# Side-chain swaps in a nanobody against phosphoribosylpyrophosphate synthetase

The target is a Bacteroidota phosphoribosylpyrophosphate synthetase, or possibly one domain of it: MKYYDTLIEAINALKLKGFTQDFNVKEDTIYCPVLKMNYKPKEFEIVEKHRFEGMSSVDDNSILYAISTKSGVKGLLVDSYGIYSSVSKEMLDKLK

The starting nanobody is: AVQLQASGGGFVQPGGSLRLSCAASGFTSGILGRGWFRQAPGKEREFVSAISFLDGSTYYADSVKGRFTISRDNSKNTVYLQMNSLRAEDTATYYCAATNVVTVTGLSEDSVNYWGQGTQVTVSS

Every structure and binding effect described here is computed rather than measured. Residues are numbered sequentially along each chain, without an antibody numbering scheme.

## The site

All three binding loops of the starting nanobody reach the target. In CDR1, Ser29 hydrogen bonds to target Asp60 and Ser80, while Leu32 rests against target Val78. In CDR2, Leu54 meets Ile8 and Ile11 on a target helix.

In CDR3, Val101, Val102 and Thr103 gather around Asp22 in a target loop. Farther along, Asp110 engages target Tyr31 and Lys36, and Ser111 and Asn113 hydrogen bond to Asn24 on a target strand.

Each design below is made from the running best and compared with it.

## T103R

This CDR3 swap is predicted to weaken binding. Binder Thr103 hydrogen bonds to target Asp22. Arginine could in principle pair with that carboxylate, but the variant cannot be placed reliably on the target, so the cause stays unclear. The start remains the running best.

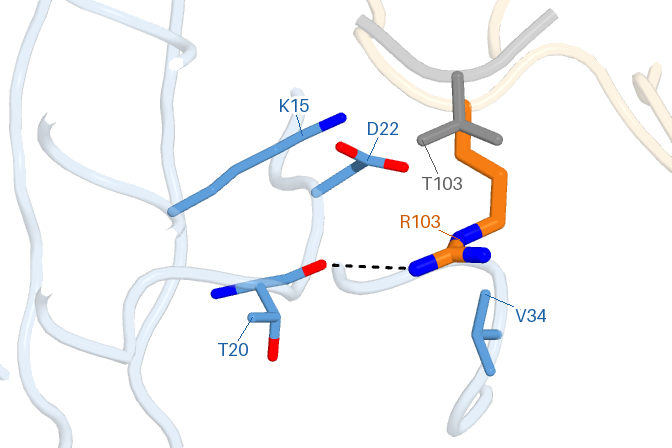
T103R near target Lys15, Thr20, Asp22 and Val34, with the old side chain gray, the new one orange and target residues blue. In every panel, a dashed line is a polar contact in that particular model; a bond that most other predictions lack is treated as absent in the text.

## L32D/L54V/S111Q

Together, these swaps are computed to be strongly unfavorable. Beforehand, the binder's leucines cover target Val78, Ile8 and Ile11, and its Ser111 backbone bonds to target Asn24. No dependable arrangement emerges afterward. Putting a charge beside nonpolar Val78 is a plausible cost, though the swaps cannot be separated.

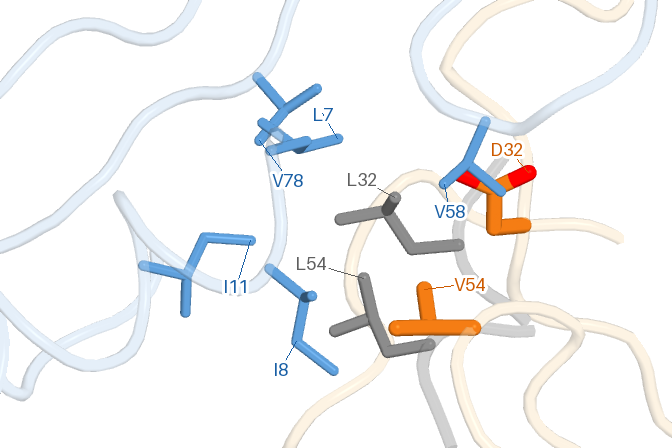
L54V and L32D laid onto the earlier design's pose, near target Leu7, Ile8, Ile11 and Val78.

## L54F/V101L/D110E

This combination is expected to enhance affinity and becomes the running best. Binder Phe54 keeps the contacts with target Ile8 and Ile11 and extends to Asn12 and Lys15. Binder Leu101 reaches beyond target Asp22 to Asn24 and Pro33. Binder Glu110 still holds target Tyr31, while its salt bridge moves from Lys36 to Lys26.

The unchanged binder Leu32 also picks up target Leu7. Broader coverage may explain the gain, but no single swap can take the credit.

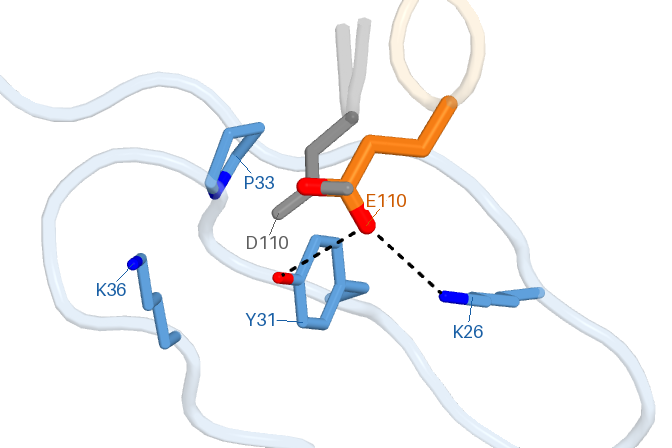
D110E with target Lys26, Tyr31, Pro33 and Lys36.

## V102K

Lysine at this CDR3 position is predicted to be deleterious. It keeps valine's backbone bond to target Asp22, adds a salt bridge there, lies against Lys15 and bonds to the target backbone at Thr20 and Gln21.

However, valine's contact with target Ile11 disappears, and binder Gly30 and Leu32 lose their links to target Ser80 and Leu7, respectively. The new polar interactions, which must compete with water, apparently do not repay those losses.

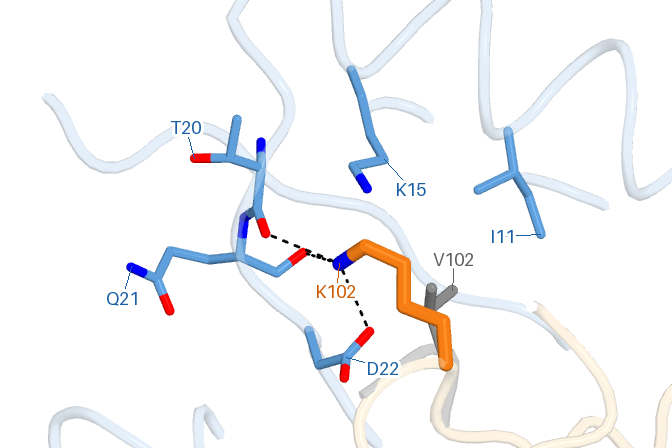
V102K among target Ile11, Lys15, Thr20, Gln21 and Asp22.

## G26T/L101K/N113Q

This design is expected to reduce affinity sharply. In the running best, Gly26 only grazes the target, Leu101 lies across target Asp22, Asn24 and Pro33, and Asn113 bonds to target Asn24. The variant's placement is too uncertain to read. A partly buried lysine or an overlong amide could be responsible, as could lost glycine flexibility in CDR1.

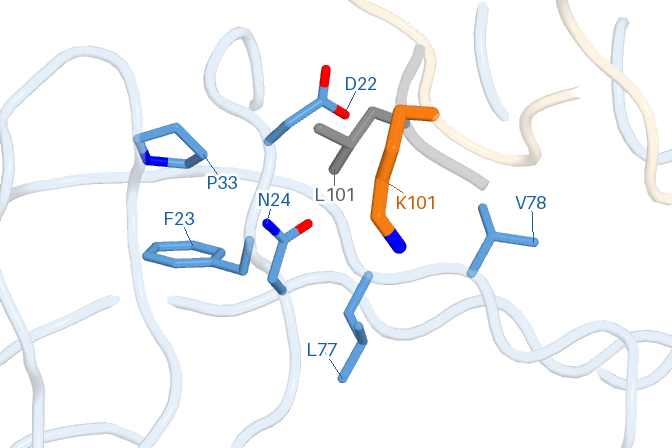
L101K near target Asp22, Phe23, Asn24 and Pro33.

## S29E

On its own, this CDR1 swap is computed to be highly unfavorable. Binder Ser29 hydrogen bonds to target Asp60, whereas glutamate makes only glancing contact nearby. Binder Phe27 gains target Asn61, but Gly30 loses its bond to target Ser80 and Leu32 leaves target Val78. A longer, negative side chain beside the acidic target loop probably pushes CDR1 out of position.

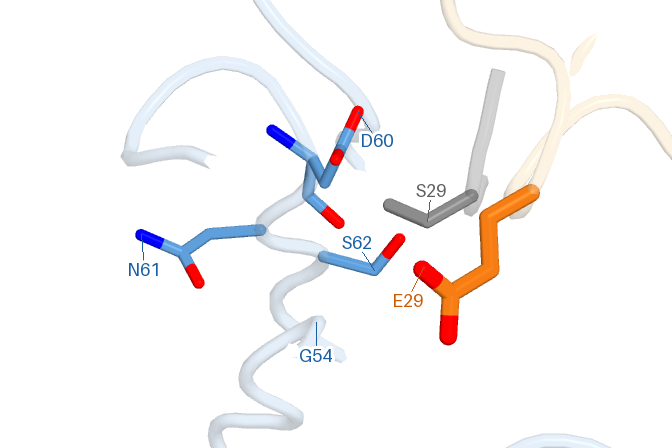
S29E beside target Gly54, Asp60, Asn61 and Ser62.

## L32N/L101V/V102T

These swaps are predicted to weaken binding greatly. Binder Leu32 had nestled against target Leu7, Ile11 and Val78, with Leu101 over target Asp22, Asn24 and Pro33, and Val102 against target Ile11. There is no trustworthy picture of the new contacts. Polar asparagine seems a poor match for leucine's greasy surroundings, although its effect is not isolated.

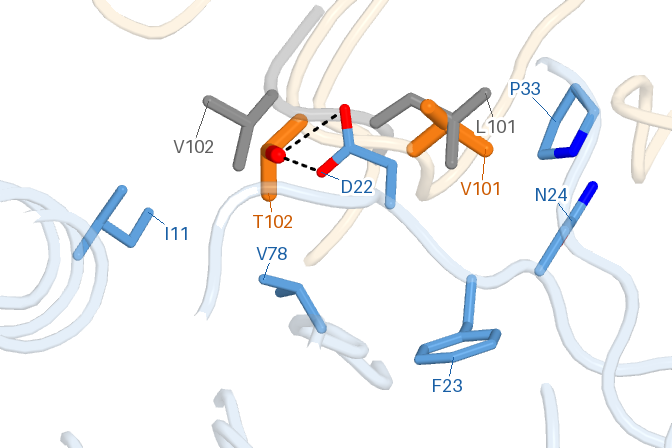
L101V and V102T near target Ile11, Asp22, Asn24, Pro33 and Val78.

## T28I/N100R/L101N

The computed effect of this set is unfavorable. Binder Arg100 stays against target Val78 but lacks asparagine's bond to its backbone. Binder Asn101 keeps target Asp22 and bonds to Asn24, giving up Pro33.

CDR1 gains bonds to target Asp60, through the Ile28 backbone, and to Ser62, yet loses links to target Leu7, Val78 and Ser80. The new hydrogen bonds may be too little compensation for the lost nonpolar contact.

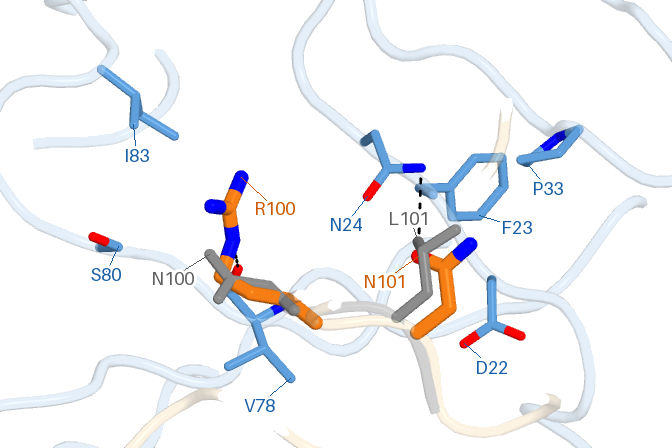
L101N and N100R with target Asp22, Asn24, Pro33, Val78 and Ser80.

## V102T/E110D

This pair is predicted to strengthen binding and is carried forward. Threonine is about the size of valine, so binder Thr102 keeps target Ile11 and the backbone bond to Asp22 while its hydroxyl bonds to target Lys15 and Asp22. Binder Asp110 retains target Tyr31 and trades the Lys26 salt bridge for a backbone hydrogen bond.

Some contacts lapse, including binder Thr103's side-chain bond to target Asp22. Threonine's mixed character is an appealing explanation for the gain, but it arrives with a second swap, and it also appeared in the unfavorable L32N/L101V/V102T design.

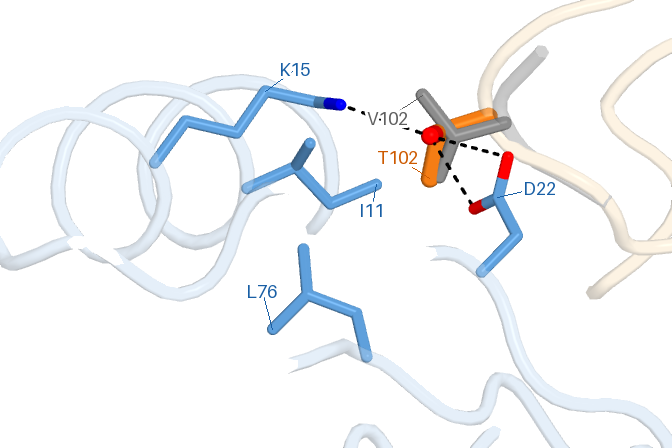
V102T with target Ile11, Lys15, Asp22 and Leu76.

## N100L

Leucine here is predicted to be neutral, so the binder keeps Asn100. The swap gives up a hydrogen bond to the target's Val78 backbone but spreads over Val78, Ser80 and Ile83, and binder Asn113 also reaches Ile83. Added surface contact seems to balance the missing bond.

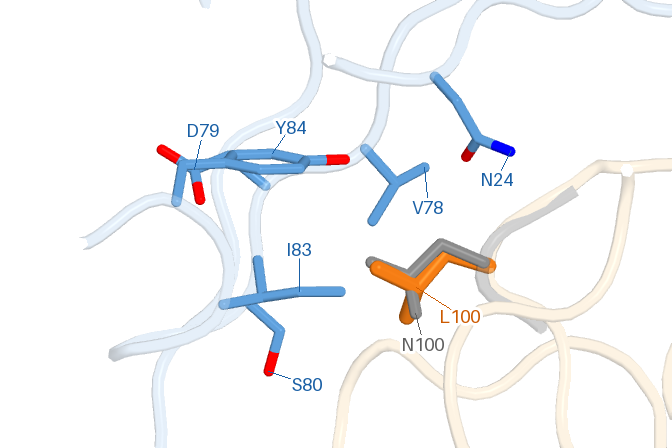
N100L near target Val78, Asp79, Ser80 and Ile83.

## F27I/L32D/Y114L

A large reduction in affinity is expected for this design. Binder Phe27 spans target Asp59, Asp60 and Tyr81, while isoleucine meets only Asp60. Binder Asp32 abandons target Val78, and Leu114 loses tyrosine's faint contact with target Ser80.

CDR1 finds new partners in target Ser62, Ser80 and Ile83 but sheds hydrogen bonds to Asp60. Suspicion again falls on a polar residue at binder position 32, though losing the aromatic ring at 27 may matter too.

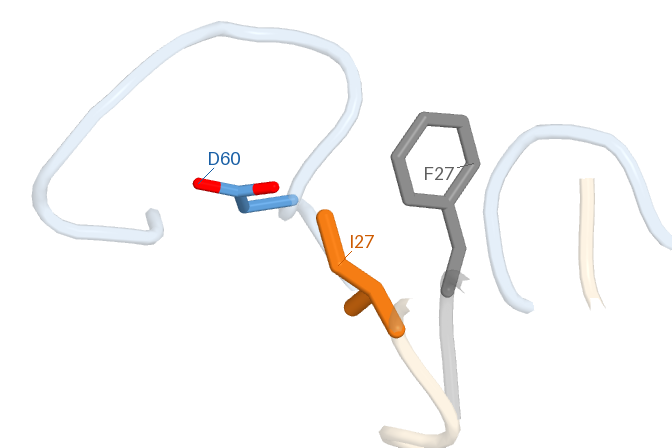
F27I beside target Asp60, with the old binder laid onto the new pose.

## S29V/L101M/Y114L

This combination is predicted to be deleterious. Binder Ser29 bonds to target Asp60 and to the backbone from Asp60 through Ser62. Valine has no hydroxyl and merely brushes Ser62, and its neighbors Phe27 and Thr28 also lose contacts with this stretch of the target.

Binder Met101 adds target Asn24, while Leu114 has no lasting partner. The dismantled serine network is the likeliest cost.

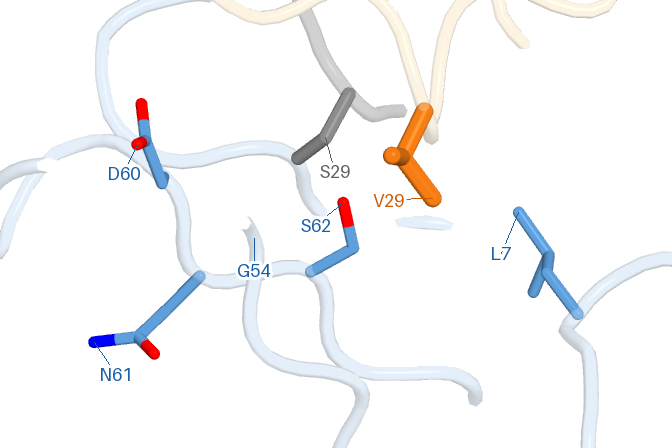
S29V near target Leu7, Gly54, Asp60, Asn61 and Ser62.

## L101F

Affinity is expected to stay about the same with phenylalanine, and Leu101 is retained. The ring extends from target Asp22 to Phe23, Asn24 and Pro33. Elsewhere, binder Asn100 gains a bond to target Ser80, and Asp110 gains links to target Asn24 and Lys26. The contacts do not explain why this richer interface brings no predicted benefit.

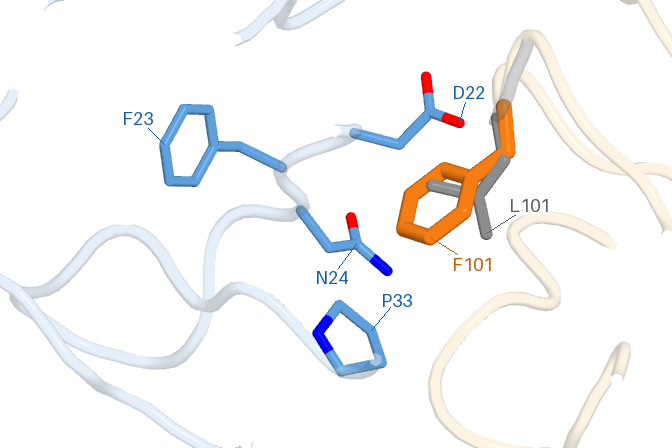
L101F with target Asp22, Phe23, Asn24 and Pro33.

## F54I

This CDR2 swap is computed to be favorable, giving a new running best. Binder Phe54 stretches along target Ile8, Ile11, Asn12 and Lys15, whereas isoleucine settles against Ile11 alone. A compact, branched side chain may sit more comfortably beside the helix, but the contacts alone do not account for the gain.

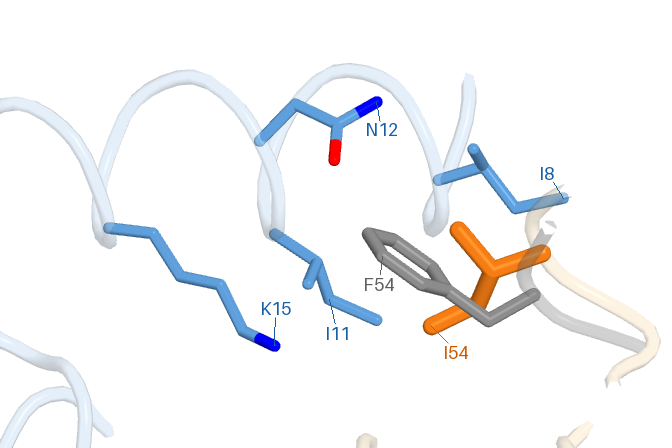
F54I beside target Ile8, Ile11, Asn12 and Lys15.

## L101V/T103N/T105V

These CDR3 swaps are predicted to be neutral and are not kept. Binder Val101 meets target Asp22 as leucine does. Binder Asn103 preserves a bond to Asp22 that runs through its own backbone, and position 105 has no persistent target contact before or after. The unchanged interactions fit the outcome.

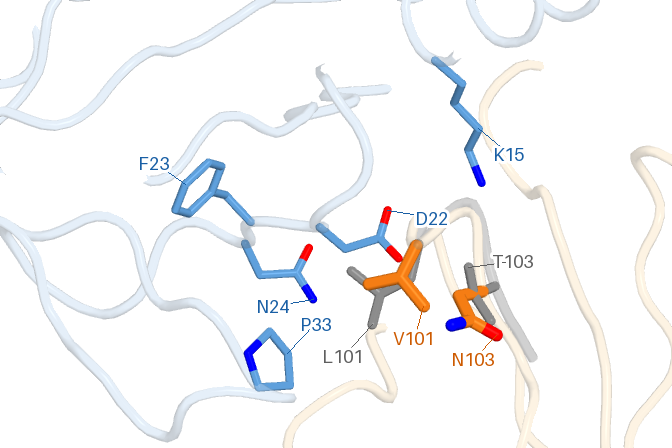
L101V and T103N near target Lys15, Asp22, Asn24 and Pro33.

## T28K/T103S

Little change in binding is computed for this pair, so the running best stands. Binder Ser103 keeps the backbone bond to target Asp22. Binder Lys28 replaces a backbone bond to target Asp60 with a bond to the Asp59 backbone and contact with Ser80. Nearby, binder Gly30 gains a bond while Phe27 and Ser29 lose contacts, in what looks like an even trade.

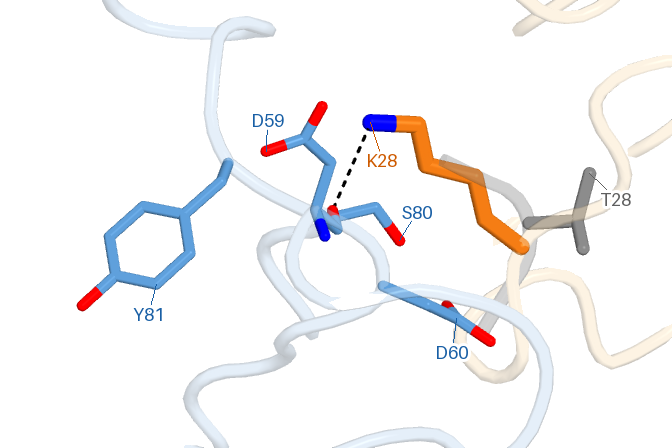
T28K with target Asp59, Asp60, Ser80 and Tyr81.

## L32I/D110E/S111D

This design is expected to reduce affinity. Binder Ile32 keeps target Ile11 but exchanges Val78 for Leu7. Binder Glu110 only skims target Tyr31 and Lys36, which aspartate had held, and position 111 remains marginal. Binder Ile54 also loses target Ile11, and Asn100 its bond to target Val78.

Glu110 was part of a favorable design earlier, so context probably matters, perhaps the adjacent new negative charge or the altered shape at position 32.

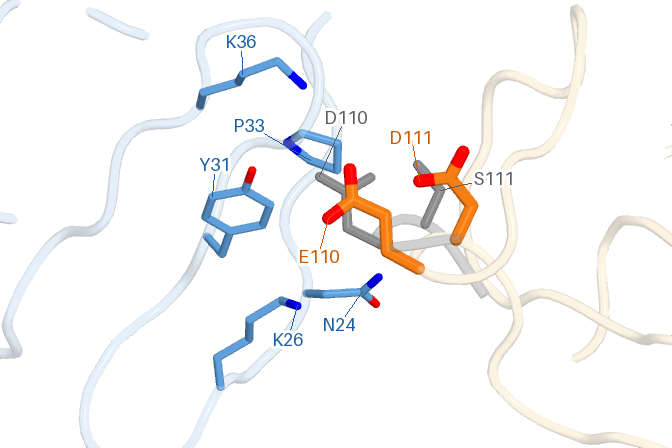
D110E and S111D near target Asn24, Lys26, Tyr31, Pro33 and Lys36.

## The overall best: L54I/V101L/V102T

The design produced by F54I is the best of the series: AVQLQASGGGFVQPGGSLRLSCAASGFTSGILGRGWFRQAPGKEREFVSAISFIDGSTYYADSVKGRFTISRDNSKNTVYLQMNSLRAEDTATYYCAATNLTTVTGLSEDSVNYWGQGTQVTVSS

It differs from the start by L54I/V101L/V102T, since position 110 has returned to aspartate. Together these swaps are predicted to strengthen binding greatly, with moderate confidence in the modelled interface.

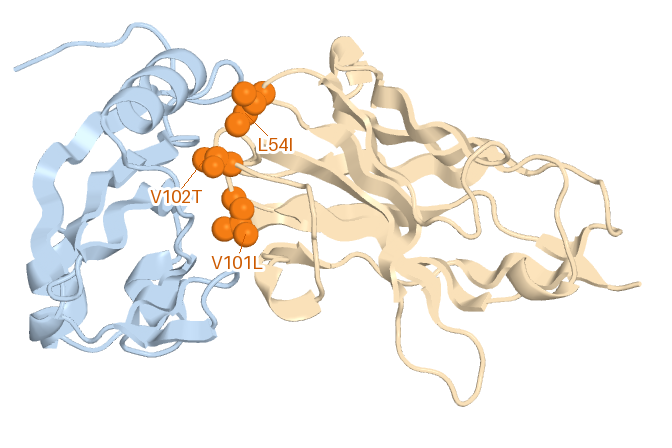
The whole final complex, with the target pale blue, the binder pale orange and side chains that differ from the start as orange spheres.

## What this target wants

In CDR1, the predictions favor a small hydrogen-bonding serine at position 29, facing target Asp60, with Phe27 alongside. They also favor aliphatic side chains over the target's nonpolar patch: Leu32 against target Ile11 and Val78, and isoleucine over phenylalanine at CDR2 position 54.

In CDR3, the preferred design uses Thr102 to combine contact with target Ile11 and hydrogen bonds to Lys15 and Asp22. Its acidic Asp110 holds target Tyr31 and Lys36, and its Asn113 amide bonds to target Asn24. Other binder positions look more forgiving: 100 takes asparagine or leucine, 101 takes valine, leucine or phenylalanine, and 103 takes small polar residues.

The clearest things to avoid are glutamate at binder position 29, lysine at 102 and arginine at 103, each predicted to weaken binding on its own. Polar or charged residues at 32 and 101 also look risky, although that evidence comes only from combined swaps.